# Substitutions in a minibinder against a flavoprotein domain-containing protein

Target, a flavoprotein domain-containing protein or one domain of it: MTEPTAPDKKPFLYVVVCAAGVARDVGKLITAAQEANWDVGVIATPQGLGFIDATAIEAQTGYPIRSAWRSPGDPRPLPPADAIAVAPATFNTINKWAAGISDTLALGILCEAYGMGIPTVALPYLNSAQAAHPAYHQSLDRLRGMGVRFGSCEPHRPRAGGAAERFRWEEALDLLEPLVSTAR

Starting binder, 71 residues: SEELERIYEEMYDELEEAVEEYQRTGGRGASHSEAALDRAALLLENFRRAQHAGDEAAQYSYARQFARVMQ

Predicted structure:
């Protein structure tokens, strides 16, 4: 019987980081993914870049963080993604993504992933006032119809501290497991 | 230093509050433009890189630039 056509390479996970304070702990997802035999590359939204420690993350992943399209002289692109986890996924990113807006590198990758058949999951992180907006529910329905699975973290009260403690980073891998097993 | 670690955390918290405000309003009536918040995020990242490099002068310079963008 035929062997896999590719050499022994780890599957590659894109972790897309959006602008929320919980993003400072994205290293937890990176560690969990690496322990599950993923190579990991991080893509940050322009504002999300301010919420992560890029030096520490680049040391952990071995890949440069991407937050903009490449220009001449920029670092080489990340390997192609075998899966994508958006964590944290903010109100802004979810709505733009569902609307097909692709005006940042992160959104461009997310919008293109649908047409490329790349398994994608998202861990929402937003407050309850944002989640009450009817456009948010419509965005979730749209993205679910596209095959995106969403994490279970409930919206937190606006301006409330402590919500980050309930954010389960490892849930991204739990959500991906049935998607990547089926697609493979 | 303890002072620079405290400055980092204050900038981090200020950026988080400003980004949440921007997202809540869709930018309408927000205290800062999207471009200003993009710039502030880059300045905070550069501050943190300078911190890893032990470059205190650069840290203070990025913090001043951050303050100007966020005023």

The target site centres on a largely helical stretch from P46 to E58. It also includes G21, R24, N92, K96 and Q130 in helices, and N127 and R159 in loops. The binder meets it with helices 1 and 2.

All structures and changes in binding described here are predictions, not measurements. Each mutant is compared with the parent sequence, meaning the best design up to that point. Substitutions always refer to the binder.

## 1. Y12F

Y12F scores above the starting design and becomes the parent sequence. In helix 1, Y12 lies against target G21, R24 and F51 and hydrogen bonds to the backbone of G21 and F51. Phenylalanine gives up those bonds but keeps the ring contacts. The hydroxyl may not repay the cost of removing it from water.

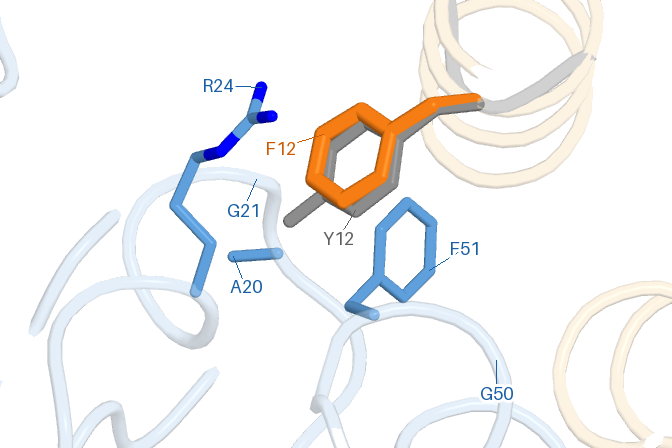
Y12F near target G21, R24 and F51, with the old side chain in gray, the new one in orange and target residues in blue. The close-ups each come from a single predicted structure, whose polar contacts are dashed; some don't hold up in repeat predictions, and the text doesn't count them.

## 2. F12G

F12G is a far poorer predicted binder than the parent sequence, and it cannot be placed reliably on the target. Glycine removes the ring that covers target G21, R24 and F51, and it also tends to destabilize helices. Either effect could contribute.

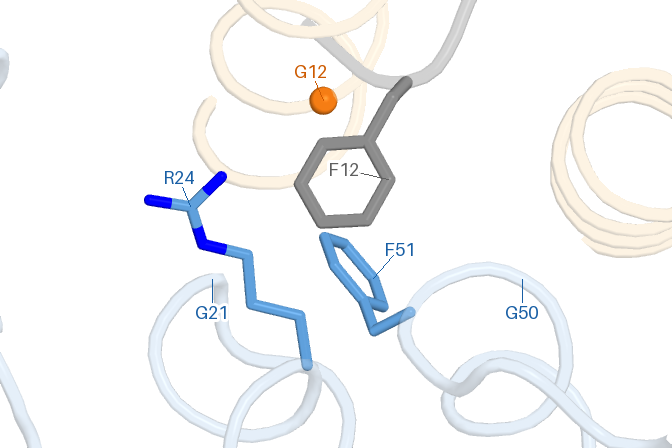
F12G near target G21, R24, G50 and F51.

## 3. L15F

L15F scores far below the parent sequence. L15, in helix 1, rests against target G50 and F51. Phenylalanine also reaches target Q47, but the binder shifts: its E16 loses a hydrogen bond to the target G21 backbone, and its Q23 and D38 leave target N92 and P46. The ring appears too bulky for the original fit.

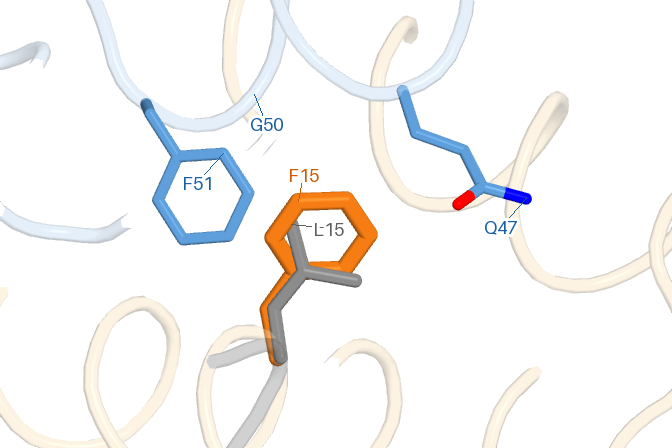
L15F beside target Q47, G50 and F51.

## 4. E16Q

E16Q scores about level with the parent sequence and is not kept. Both side chains lie against target G21 and F51 and hydrogen bond to the G21 backbone. The negative charge at this helix 1 position therefore seems dispensable.

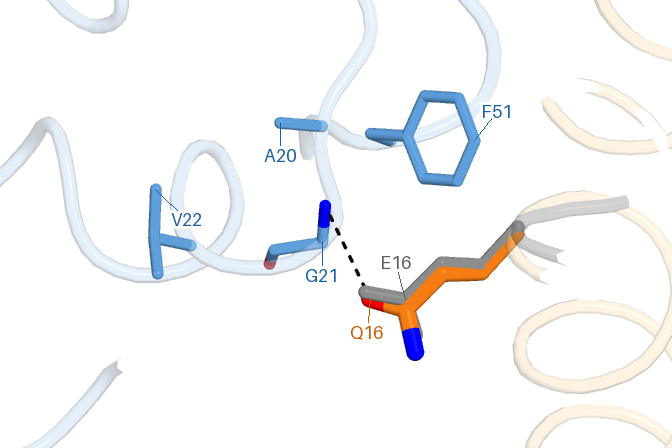
E16Q near target A20, G21, V22 and F51.

## 5. D38W

With D38W, the mutant is a much poorer predicted binder. D38, in helix 2, touches target P46 and hydrogen bonds to target Q47, whereas tryptophan retains only the P46 contact. The lost bond or the bulk of the indole could be responsible.

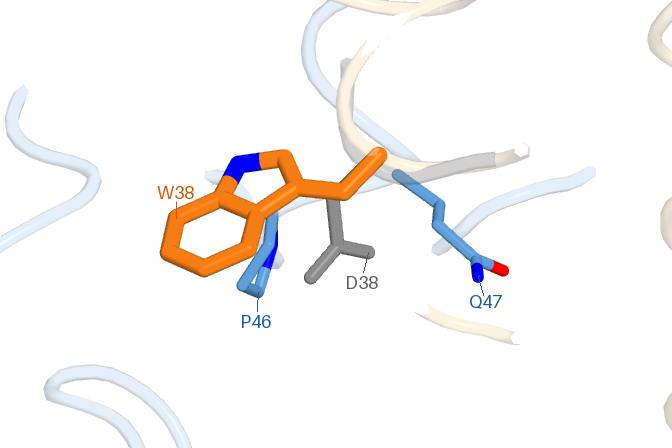
D38W beside target P46 and Q47.

## 6. V19A+L37H

V19A+L37H scores far below the parent sequence and yields no dependable binding geometry. In the parent, V19 of helix 1 contacts target Q47 and F51, and L37 of helix 2 meets the same Q47. Shrinking one and making the other polar plausibly erodes a shared nonpolar surface, though their effects cannot be separated.

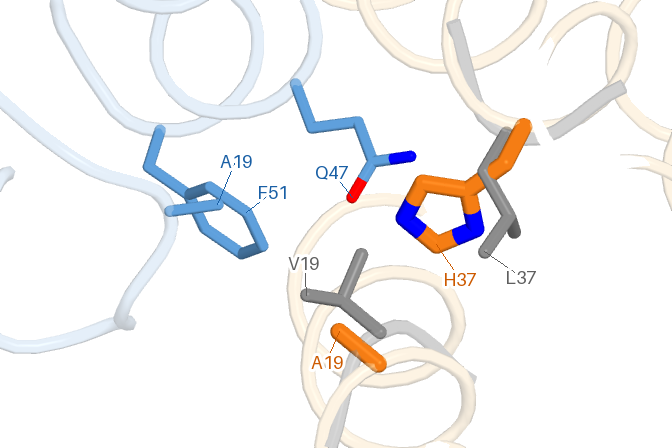
V19A+L37H, overlaid on the parent's pose, near target A19, Q47 and F51.

## 7. L15W

The L15W mutant is a far poorer predicted binder, and its position on the target is uncertain. Tryptophan is larger still than the phenylalanine tried here. Together, the two results suggest that the space leucine fills beside target G50 and F51 cannot take an aromatic ring.

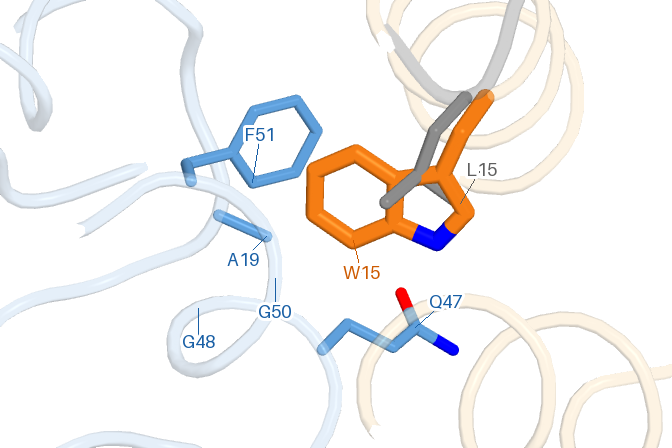
L15W, overlaid on the parent's pose, near target Q47, G50 and F51.

## 8. L44F

L44F also scores far below the parent sequence. L44, in helix 2, sits against target G50, which phenylalanine only grazes. Binder D38 loses target P46, and binder R49 loses its salt bridge to target E58. Glycine allows a close approach to the target backbone, and a rigid ring probably fits that surface less well than leucine.

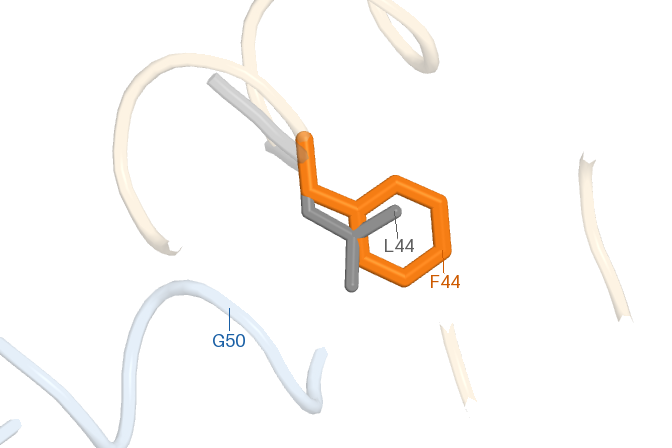
L44F opposite target G50.

## 9. F12M+E45P

F12M+E45P is a much poorer predicted binder, with no reliable placement. Methionine replaces the flat ring against target G21, R24 and F51 with a flexible chain. Proline replaces a glutamate that contacts target L49 and A54, and it is likely to distort helix 2. Either substitution could account for the loss.

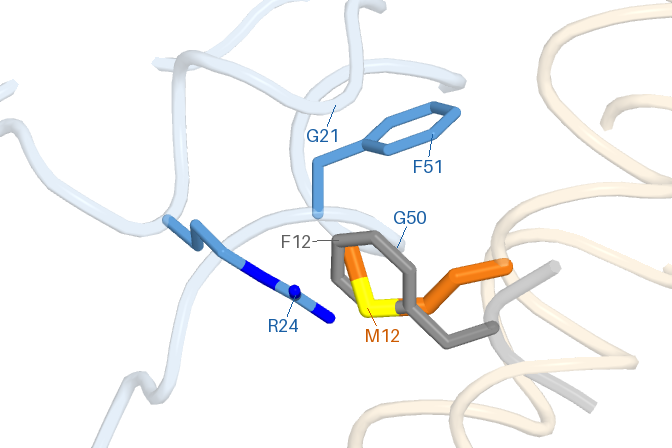
The F12M substitution near target G21, R24, G50 and F51.

## 10. H52K

H52K scores below the parent sequence. H52, in helix 2, lies against target D53 and T55 and hydrogen bonds to D53. Lysine keeps the T55 contact and forms a salt bridge with D53, but no longer rests against it. The ring's fit seems to be worth more than a charge pair on a flexible side chain.

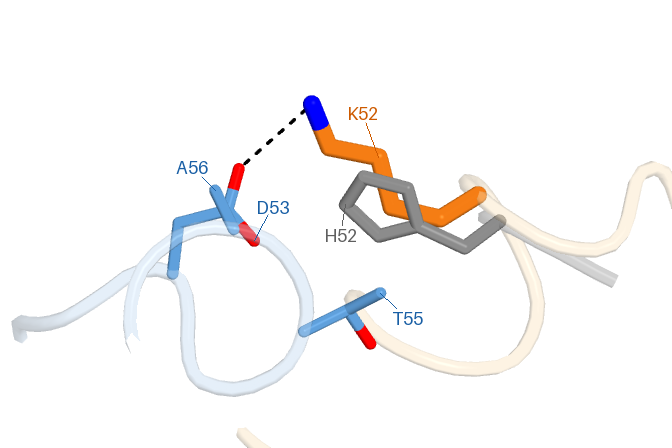
H52K near target D53, T55 and A56.

## 11. F12Y+L15V

Combining F12Y+L15V gives a far poorer predicted binder. Y12 regains its hydrogen bonds to the backbone of target G21 and F51. V15 still touches target F51 but falls short of G50, and binder D38 loses target P46. Tyrosine is already known to score below phenylalanine here, and the shorter valine probably adds to the deficit.

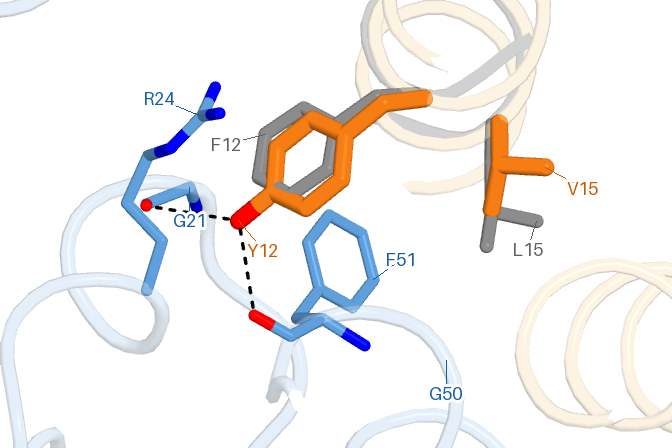
F12Y+L15V near target G21, R24, G50 and F51.

## 12. A41F+E45Q

A41F+E45Q scores far below the parent sequence, leaving the arrangement of the complex unresolved. A41, in helix 2, presents only a methyl group to target Q47, so a phenyl ring may crowd the interface. E45Q removes a charge beside target L49 and A54 with little change in size. Crowding is the likelier cause, but this mutant does not isolate it.

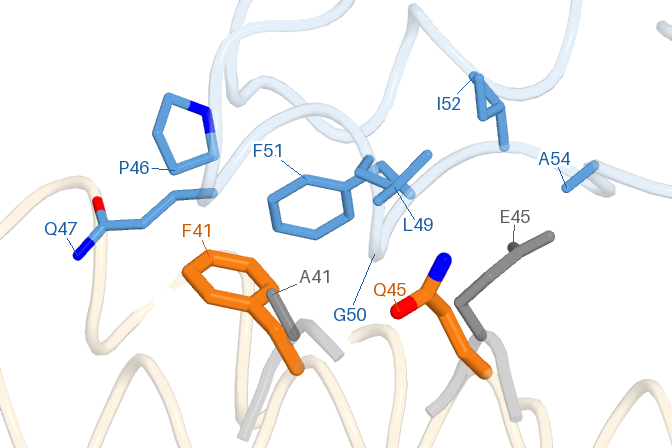
A41F+E45Q near target P46, Q47, L49, G50 and A54.

## 13. R24E+D38T

R24E+D38T is a better predicted binder and becomes the parent sequence, retaining Y12F. Binder R24, in helix 1, sits close to the like charge of target R159. Glutamate instead forms a salt bridge with R159 and a hydrogen bond to target N127.

T38 only brushes target P46 and Q47, so the hydrogen bond from D38 to Q47 is not essential in this combination. The charge reversal plausibly explains the gain, although neither substitution is tested alone.

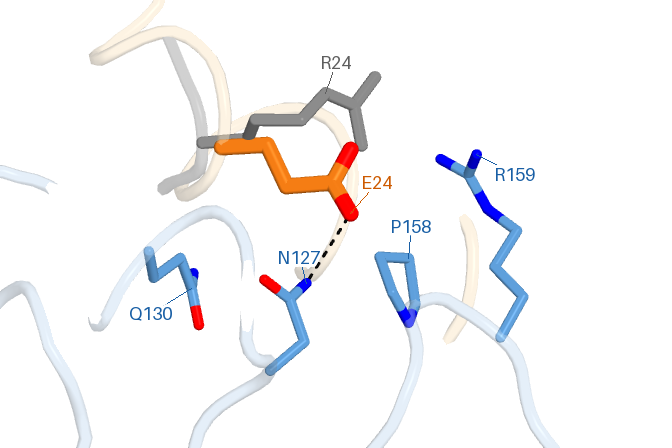
The R24E substitution near target N127, Q130, P158 and R159.

## 14. E24K+L44F

E24K+L44F scores far below the new parent sequence. K24 gives up the bonds to target N127 and R159 and makes only a glancing contact with target Q130, while F44 again hardly reaches target G50. Among other rearrangements, binder E20 loses its hydrogen bond to target N127, and binder R48 and R49 lose their salt bridges to target D53 and E58. L44F alone causes a large drop in an earlier parent, so the lysine's share is unknown.

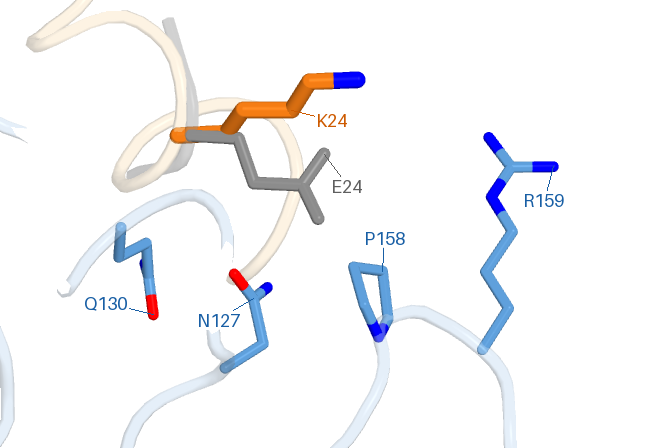
The E24K substitution near target N127, Q130, P158 and R159.

## 15. E45S

E45S scores above the parent sequence and is carried forward. E45 contacts target L49 and A54, whereas serine touches only L49. The contacts alone do not explain the gain. One possibility is that removing a negative charge helps near target D53 and E58.

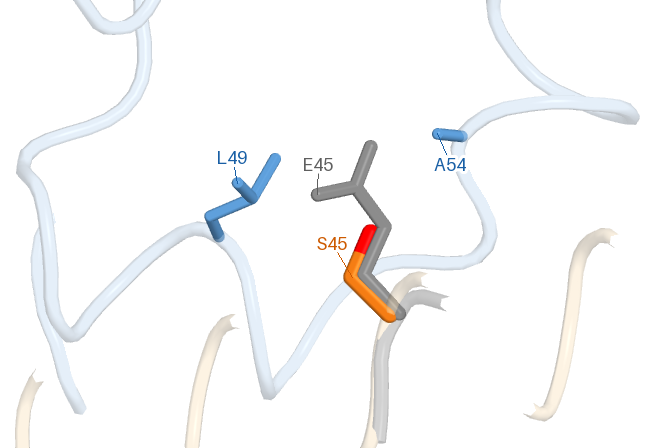
E45S beside target L49 and A54.

## 16. E20D

E20D is neither a clearly better nor a clearly poorer predicted binder, and the parent sequence stays. E20, in helix 1, hydrogen bonds to the backbone of target R159, while the shorter aspartate makes no lasting contact. That bond apparently contributes little.

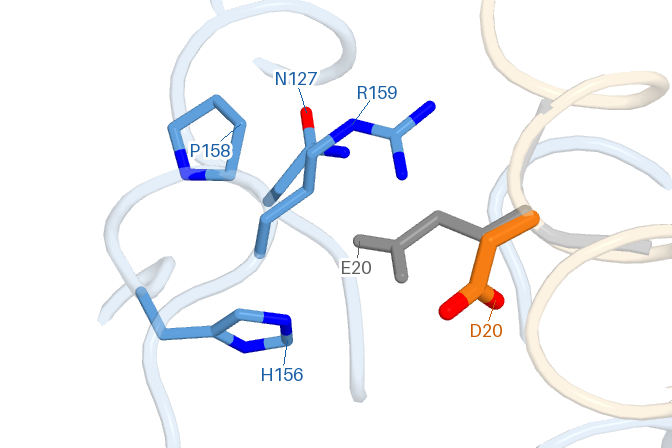
E20D near target N127, H156, P158 and R159.

## 17. L44Y

L44Y is a far poorer predicted binder than the parent sequence. Tyrosine keeps contact with target G50, and binder Q23 gains a hydrogen bond to the target A19 backbone. However, binder F12 and E16 both leave target G21, and binder E9 loses its salt bridge to target R24. As with phenylalanine, a ring here seems to be accommodated at the expense of contacts elsewhere.

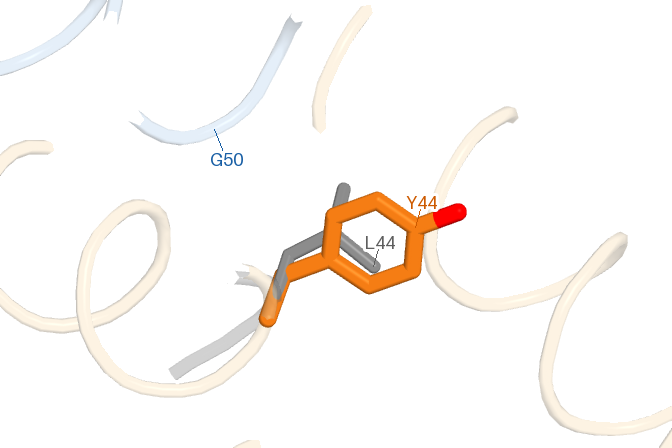
L44Y opposite target G50.

## 18. A41V

A41V scores far below the parent sequence. Valine extends alanine's contact with target Q47 to L49 and G50, and binder E16 regains its hydrogen bond to the target G21 backbone. Yet binder L15 leaves target G50, and binder E34 loses both a backbone hydrogen bond with target Q47 and a salt bridge to target K96. Even this modest added bulk appears to disturb the fit, consistent with A41F+E45Q.

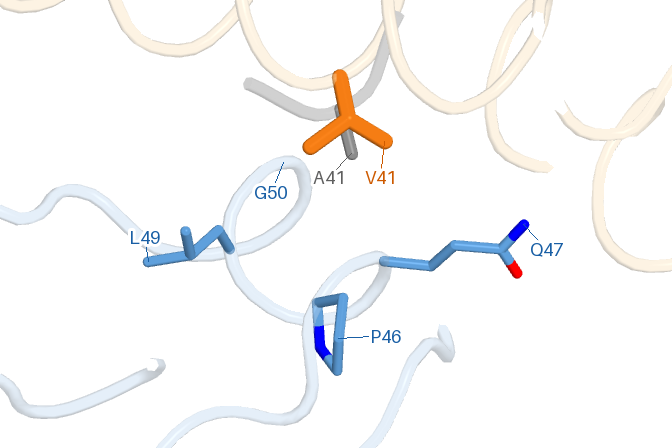
A41V near target P46, Q47, L49 and G50.

## The final design and what the predictions favor

The best design carries Y12F+R24E+D38T+E45S. It is a far better predicted binder than the starting design, and its interface is modelled with confidence.

Final binder: SEELERIYEEMFDELEEAVEEYQETGGRGASHSEAALTRAALLLSNFRRAQHAGDEAAQYSYARQFARVMQ

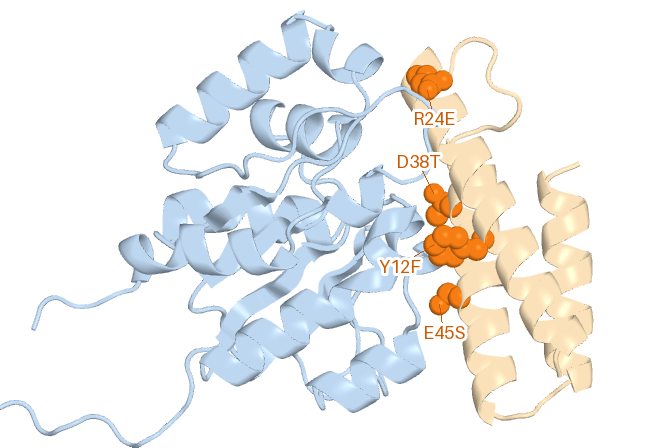
The final complex, with the target in pale blue, the binder in pale orange and the side chains that differ from the start as orange spheres.

The predictions favor a closely fitted nonpolar centre over target G21, Q47, G50 and F51. On the binder, that means phenylalanine at 12, leucine at 15 and 44, and alanine at 41. Binder V19 and L37 belong to the same surface, though they are tested only together.

Around this centre, the favored design complements the target's charges. Binder E9, E24 and E34 pair with target R24, R159 and K96, and binder R48 and R49 pair with target D53 and E58. Histidine is preferred to lysine at binder position 52, and serine to glutamate at 45. Threonine is tolerated at 38 alongside E24, while 16 accepts glutamine and 20 accepts aspartate.

The substitutions to avoid are glycine at 12, aromatic rings at 15 and 44, tryptophan at 38, added bulk at 41 and, probably, a positive charge facing target R159. At the centre of this site, the predictions favor keeping the existing fit over adding contacts with larger side chains.